Side-chain substitutions in a minibinder against a flavodoxin-like domain

The target is a flavodoxin-like domain-containing protein.

Target sequence: MAKRLLIVYYSGTGNTERMAEEIGRGARRLGVEVEVKRVEECSLEDLVEADGIVVGSPTYFSNVAWQMKKIIDESVVLYRKRQLKGKVGGCFTSSGKRRDGENCLKMLEIAFGFHHGMRMLPGIVRVSGDDEKKVSEMCQQYGAEIAKQLSNEP

Starting binder sequence: MSYEEADAHYIASNMYQYAKEGGLVEGPDKKLEEAFENLEISADEMLEALSSFLNSLSPSVREELREALEGGGDGDSPFVEKVMKVLKS

Structure prediction before any mutation:
């Protein structure tokens, strides 16, 4: 049966949304069933049902957008029964500055990796001014790497 | 607190903390800190307090904050758009 990847993001109509779409494209090429959802449309049940979860947010002063923070906080109830533990995961961000974006990814990696126990691949950062072709290639490759990890699950 | 007020508070407080932790300011801004404690503050009143703080900063510090705020060009918050205008003025 095909593995299911959920990509959840907050974005206006900007670069974070484009990254989510490109990650999804990369994963689909390896036969993974991908659903791309805005965080506002994502339920906790969606998280539980997915085989892998990738989360994305623009970076504001080294932090995630509060809309992404909201689902992180709400997901605490899933921790009690360890419902996300062991799932393949990833994270991505679009940032004005690389260091700030890296800090944003650490917050996502702590929430989903350290606290929930997901198997997080290292996150990716797009920085303002990056070559758009290289960003697309990085995102598609990231999606492909996530898909490879999903295919290797017992 | 409304969605707009929560958004304004989140952005303004994160910007202020970022500036302090990054060594971009010499000390606390009492007026802005009082704005953060005001449970009934409107988004416009928060913008006014934040703008006063930002206008006291050097152009190079304001540019650094502008870069940290732009979210990789993912324009999505009316409050952010207003703050960007202050930072560019």

All structures and binding outcomes described here come from computational prediction, and none has been measured.

Design 1. A68L enlarges a side chain in the binder's helix 4, where alanine rests on target F61 and the two backbones share a hydrogen bond. Predicted binding is weaker, so the starting binder remains the parent, the best design so far. The model cannot place the variant reliably, but leucine may be too large for such a close approach.

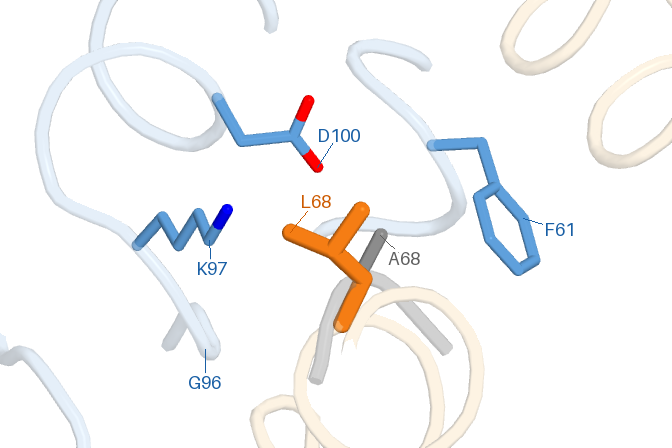
A68L, with the old side chain in gray, the new one in orange, and target F61, G96, K97 and D100 in blue. Only one of the repeated predictions is pictured each time, with dashes for its possible hydrogen bonds; some don't hold up in repeat predictions, and the text doesn't count them.

Design 2. G71K puts a long, positive side chain in the binder loop after helix 4, where glycine grazes target S94, S95 and G96. The substitution is predicted to be very harmful. No dependable pose emerges; the loop may need glycine's small size or backbone freedom.

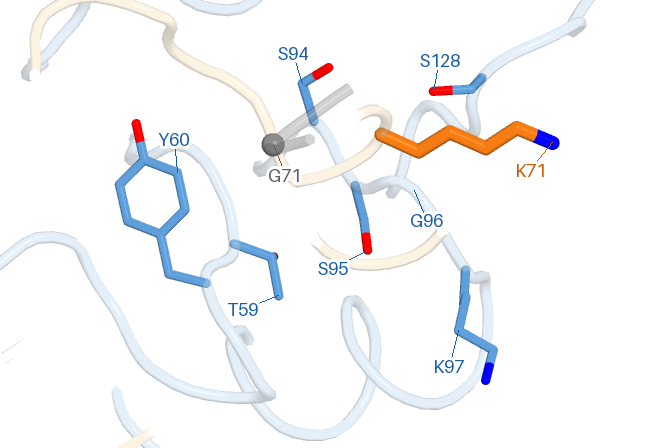
G71K laid onto the parent's pose, near target T59, Y60, S94, S95 and G96.

Design 3. E70R reverses a charge in the binder's helix 4, at a position that only brushes target G96 and S128. It is predicted to be harmless but no improvement, and the parent stays. Arginine keeps just a faint contact with target S128, suggesting that this side chain contributes little with either charge.

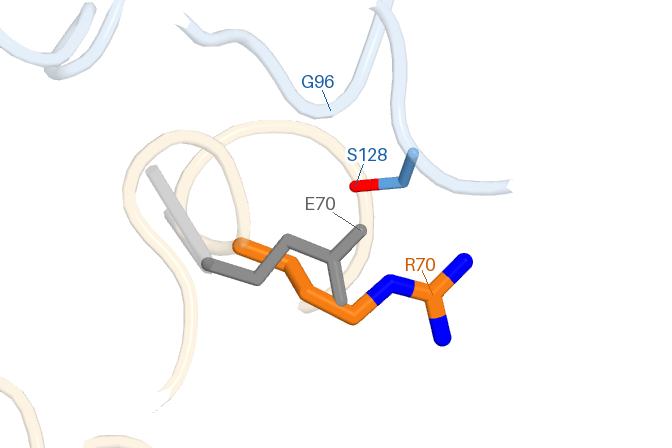
E70R beside target G96 and S128.

Design 4. Y3I+L69F alters two binder helices. In helix 1, Y3 lies against target W66 and hydrogen-bonds to target Q67; in helix 4, L69 contacts target Y60 and F61. The pair is much less likely to bind, by the model, and has no trustworthy placement. Phenylalanine might crowd the target's rings, or isoleucine might fit poorly, but the effects cannot be separated.

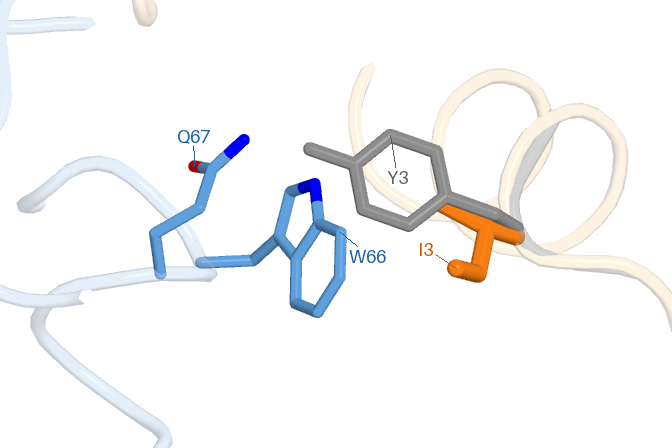
Y3I superimposed on the parent's pose, with target W66 and Q67.

Design 5. D7S shortens and neutralizes a residue in the binder's helix 1 that hydrogen-bonds to target W66. This design is predicted to bind better and becomes the parent. Serine packs against that tryptophan, while elsewhere binder Y10 reaches target K69, binder L65 meets target F61, and the backbone of binder G73 hydrogen-bonds to target T13. A small, uncharged residue may let the binder settle more snugly.

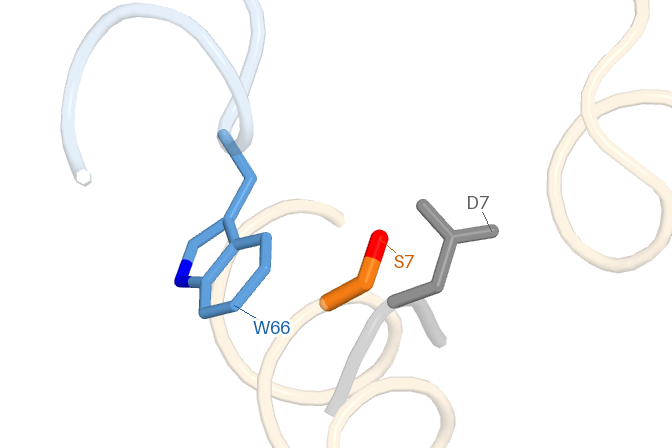
D7S next to target W66.

Design 6. Y18F+D76E removes a hydroxyl from helix 1 and lengthens an acidic side chain in the loop. Binder Y18 rests on target F61 and D100 and hydrogen-bonds to target K97 and D100, while binder D76 touches target G12 and T13. Predicted binding is far weaker, and the arrangement of the complex is uncertain. Losing the hydroxyl's hydrogen bonds is a plausible cause, though the longer glutamate could also be responsible.

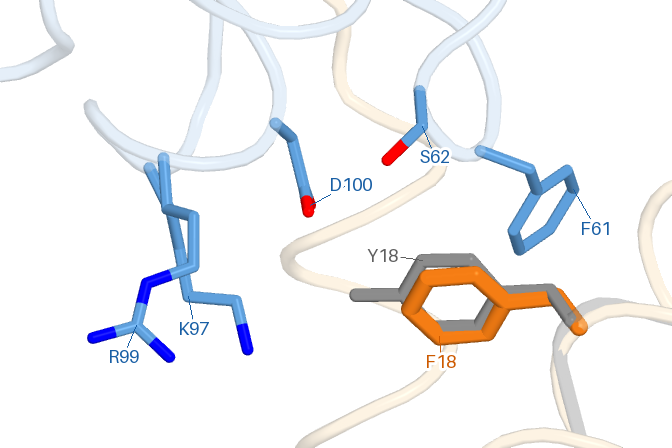
Y18F among target F61, S62, K97, R99 and D100.

Design 7. Y3F+L69A trims two binder residues. In the parent, Y3 contacts target W66 and K70 and hydrogen-bonds to target Q67, and L69 lies against target Y60 and F61. Predicted binding is about the same, and the pair is not adopted. F3 keeps the packing without the hydrogen bond, and A69 touches only target F61. Binder Y10 and Y18 gain contacts with target N63 and S62, respectively, while binder I11 and N14 lose theirs with target Y60 and F61. These gains and losses may cancel.

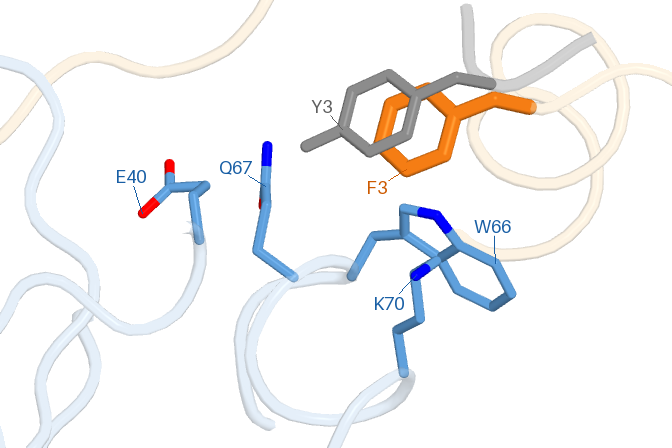
Y3F with target E40, W66, Q67 and K70.

Design 8. Y18Q replaces the binder tyrosine that packs against target F61 and D100 and hydrogen-bonds to target K97 and D100. The design is predicted to bind much worse, and the model settles on no clear pose. Glutamine can form hydrogen bonds too, so the position probably depends on tyrosine's ring, both for packing and for holding the hydroxyl within reach of its partners.

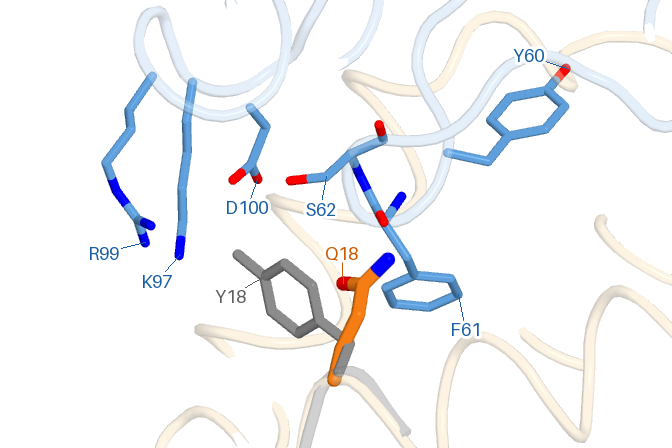
Y18Q laid onto the parent's pose, near target Y60, F61, K97 and D100.

Design 9. Y10W+L69A enlarges an aromatic residue in helix 1 and shrinks the leucine in helix 4. Binder Y10 contacts target W66 and K69 and hydrogen-bonds to the backbone of target V64; binder L69 touches target Y60 and F61. The combination is predicted to be helpful, and both substitutions carry forward. W10 retains tyrosine's contacts and adds target N63, while A69 keeps only target F61. Binder Y18 gains target S62, binder N14 leaves target F61, and binder D76 trades target T13 for the target's own Y10. Tryptophan may help by offering a broader ring that still donates a hydrogen bond, but neither substitution is tested alone.

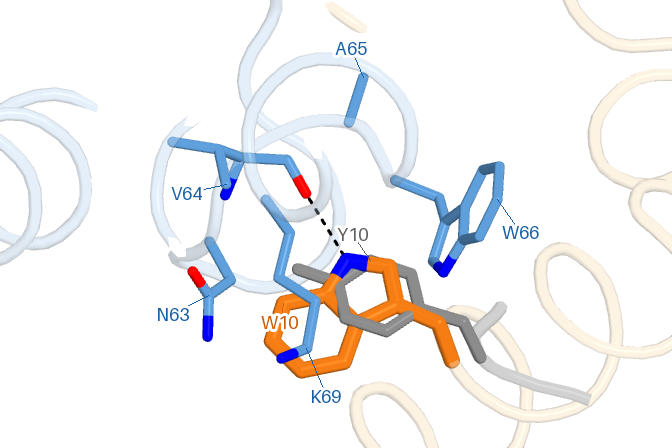
Y10W against target N63, V64, A65, W66 and K69.

Design 10. S7L puts a larger, hydrophobic residue where the binder's serine sits against target W66. Predicted binding is weaker, so serine stays. Leucine makes only glancing contact with target W66 and Q67. Although it is often a good partner for tryptophan, its branched side chain may not fit this space.

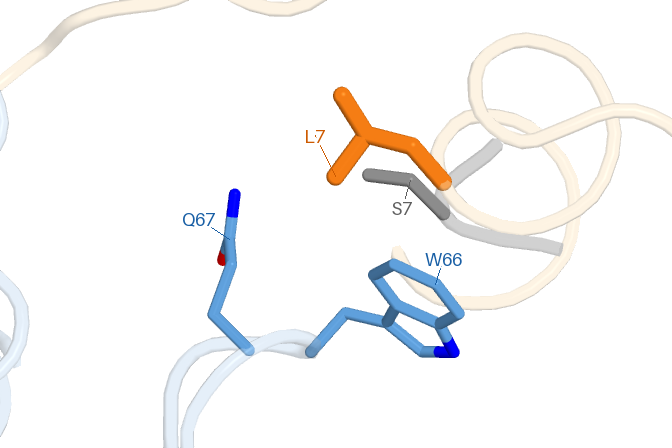
S7L beside target W66 and Q67.

Design 11. Y3D exchanges a ring for a negative charge near the start of the binder's helix 1, where tyrosine leans on target W66 and K70. The design is more likely to bind, by the model, and is the new parent. Aspartate gives up that packing and forms a salt bridge with target K70. Pairing with the lysine's positive charge appears to be worth more here than aromatic contact.

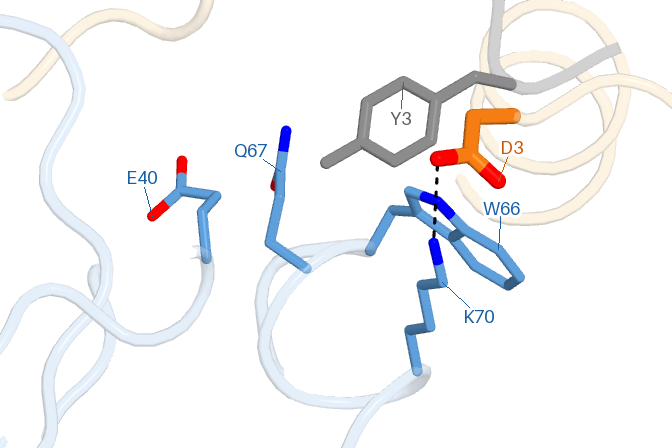
Y3D near target E40, W66, Q67 and K70.

Design 12. A68E introduces an acid at the binder alanine that meets target F61 through packing and a backbone hydrogen bond. The substitution is predicted to be very harmful. Glutamate still touches target F61 but also presses against the negative target D100, and binder G71 loses its backbone hydrogen bonds to target T59 and S94. Since neutral leucine also fares poorly here, bulk is a likely problem, with charge repulsion adding to it.

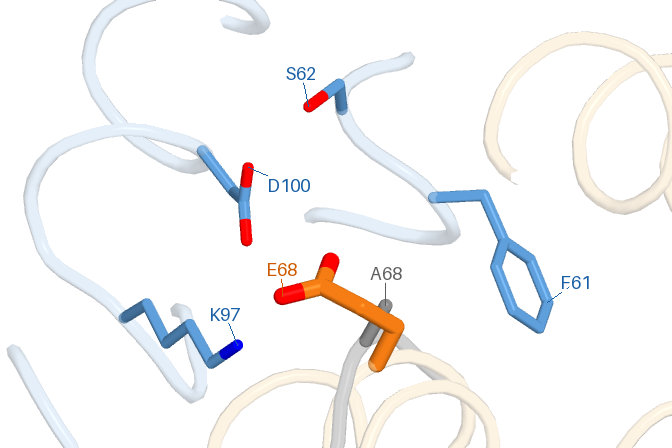
A68E with target F61, S62, K97 and D100.

Design 13. L65W+D74H changes the binder's helix 4 and the following loop. L65 only skims target F61, whereas D74 is deeply engaged: it hydrogen-bonds to target S11 and T16 and to the backbone of target G12, T13, G14 and T16. It also packs against target S11, N15 and P58, and its own backbone bonds to target Y60. The design is predicted to bind far worse. The binder shifts, W65 finds no lasting contact, and H74 merely brushes target S128. Binder D76 picks up target T13 and P58, but binder S7 and N14 lose packing and binder A68 loses its hydrogen bond to target F61. Histidine probably cannot replace a carboxylate in a pocket of backbone amides and hydroxyls, although the tryptophan may share the blame.

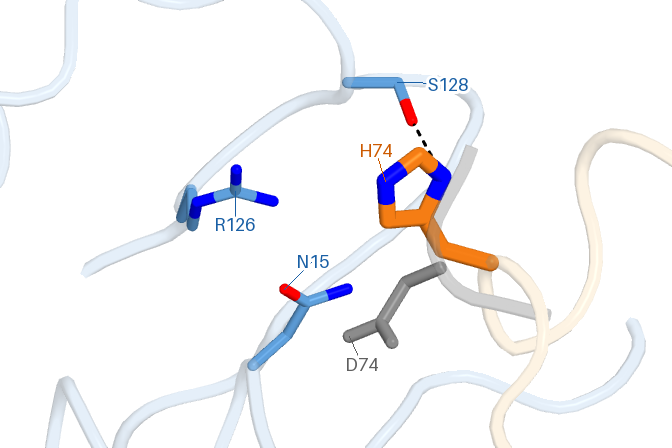
D74H, with the parent laid onto the new pose, near target N15, R126 and S128.

Design 14. M15F places a rigid ring in the binder's helix 1, where methionine lies against target F61. Predicted binding is much weaker. Phenylalanine touches the same residue, so the contacts do not explain the loss. Methionine's flexibility may allow a fit that a ring cannot reproduce.

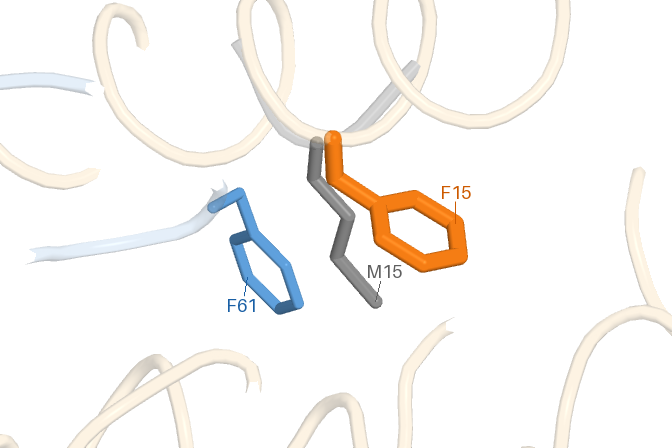
M15F next to target F61.

Design 15. M15D puts a short, charged side chain in place of the same binder methionine on target F61. This variant is far less likely to bind, by the model, and its position on the target is unresolved. Burying a charge against a nonpolar ring is probably costly. Taken with M15F, this suggests that both hydrophobicity and shape matter here.

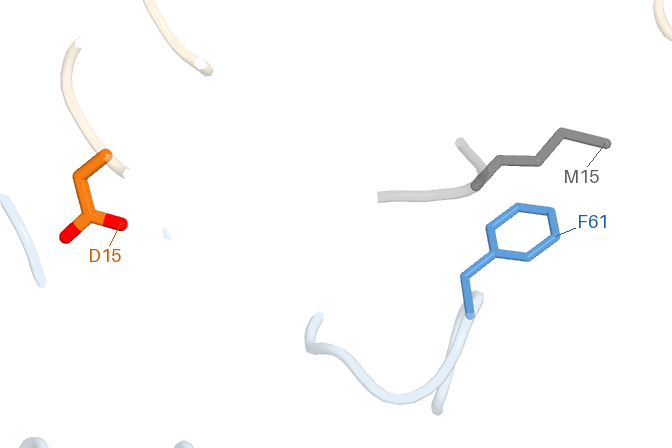
M15D superimposed on the parent's pose, beside target F61.

Design 16. G71N adds a polar side chain to the binder's loop glycine, whose backbone now hydrogen-bonds to target T59 and S94. The substitution is predicted to be harmful. Asparagine keeps the bond to target S94, loses the one to target T59, packs against target P58 and Y60, and hydrogen-bonds to that tyrosine. Binder E70 and D74 gain backbone bonds to target G96 and T13, respectively, while binder G73 and D74 lose backbone bonds to target T13 and Y60. As with lysine, a side chain here may distort the loop, at a cost the new contacts do not repay.

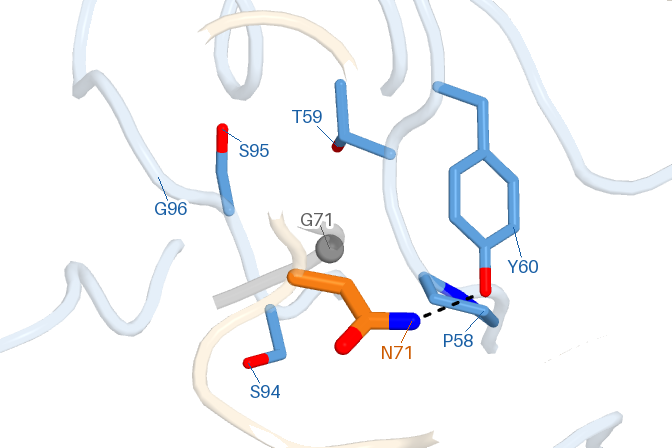
G71N among target P58, T59, Y60, S94 and G96.

Design 17. S7L again replaces the binder serine that touches target W66, this time in a parent carrying D3. The design is predicted to bind worse and is not kept. Leucine does pack against the tryptophan here, so lost contact cannot explain both leucine results. A preference for a small, neutral residue would fit the outcomes for aspartate, serine and leucine alike.

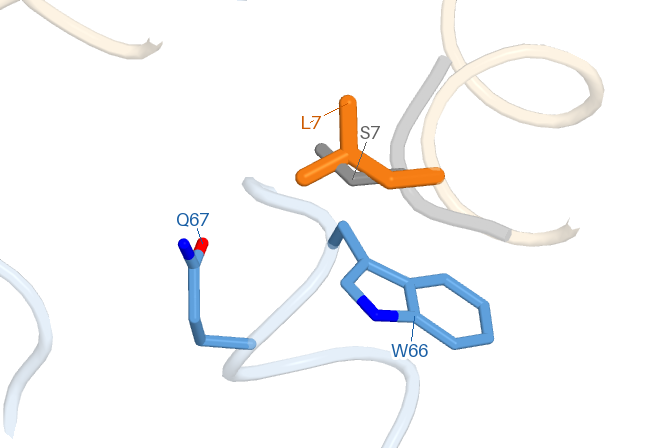
S7L with target W66 and Q67.

The best binder overall is design 11, which carries Y3D+D7S+Y10W+L69A. It is predicted to bind far better than the starting binder, and its interface is modelled with confidence.

Final binder sequence: MSDEEASAHWIASNMYQYAKEGGLVEGPDKKLEEAFENLEISADEMLEALSSFLNSLSPSVREELREAAEGGGDGDSPFVEKVMKVLKS

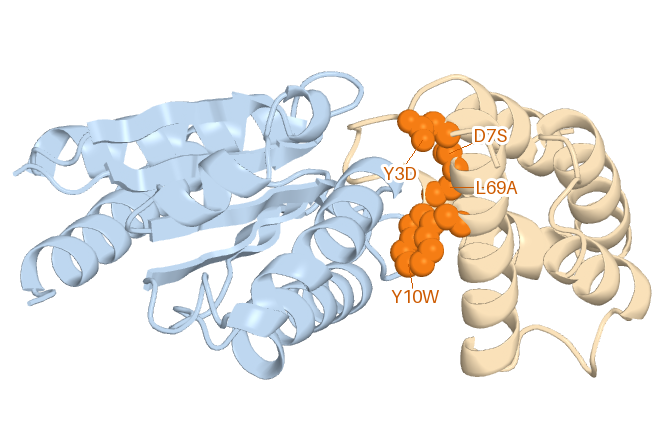
The final complex, with the target in pale blue, the binder in pale orange, and the side chains that differ from the start as orange spheres.

The predictions favor a binder that surrounds target F61 with closely fitted side chains: a flexible, hydrophobic methionine at binder position 15, a small alanine at 68, and a tyrosine at 18 that also hydrogen-bonds to target K97 and D100. Alanine suffices at binder position 69, and binder E64 supplies a salt bridge to target K97. Around target W66, they favor a small, neutral residue at binder position 7, an aromatic hydrogen-bond donor at 10, and an acid at 3 to pair with target K70.

In the binder's loop, the predictions favor glycine at 71, whose backbone bonds directly to the target, and probably aspartate at 74, which nests against target S11 through T16. They argue against extra bulk at binder positions 7, 68 and 71, a negative charge beside target D100, a rigid ring or an acid at binder position 15, and giving up the binder's tyrosine at 18.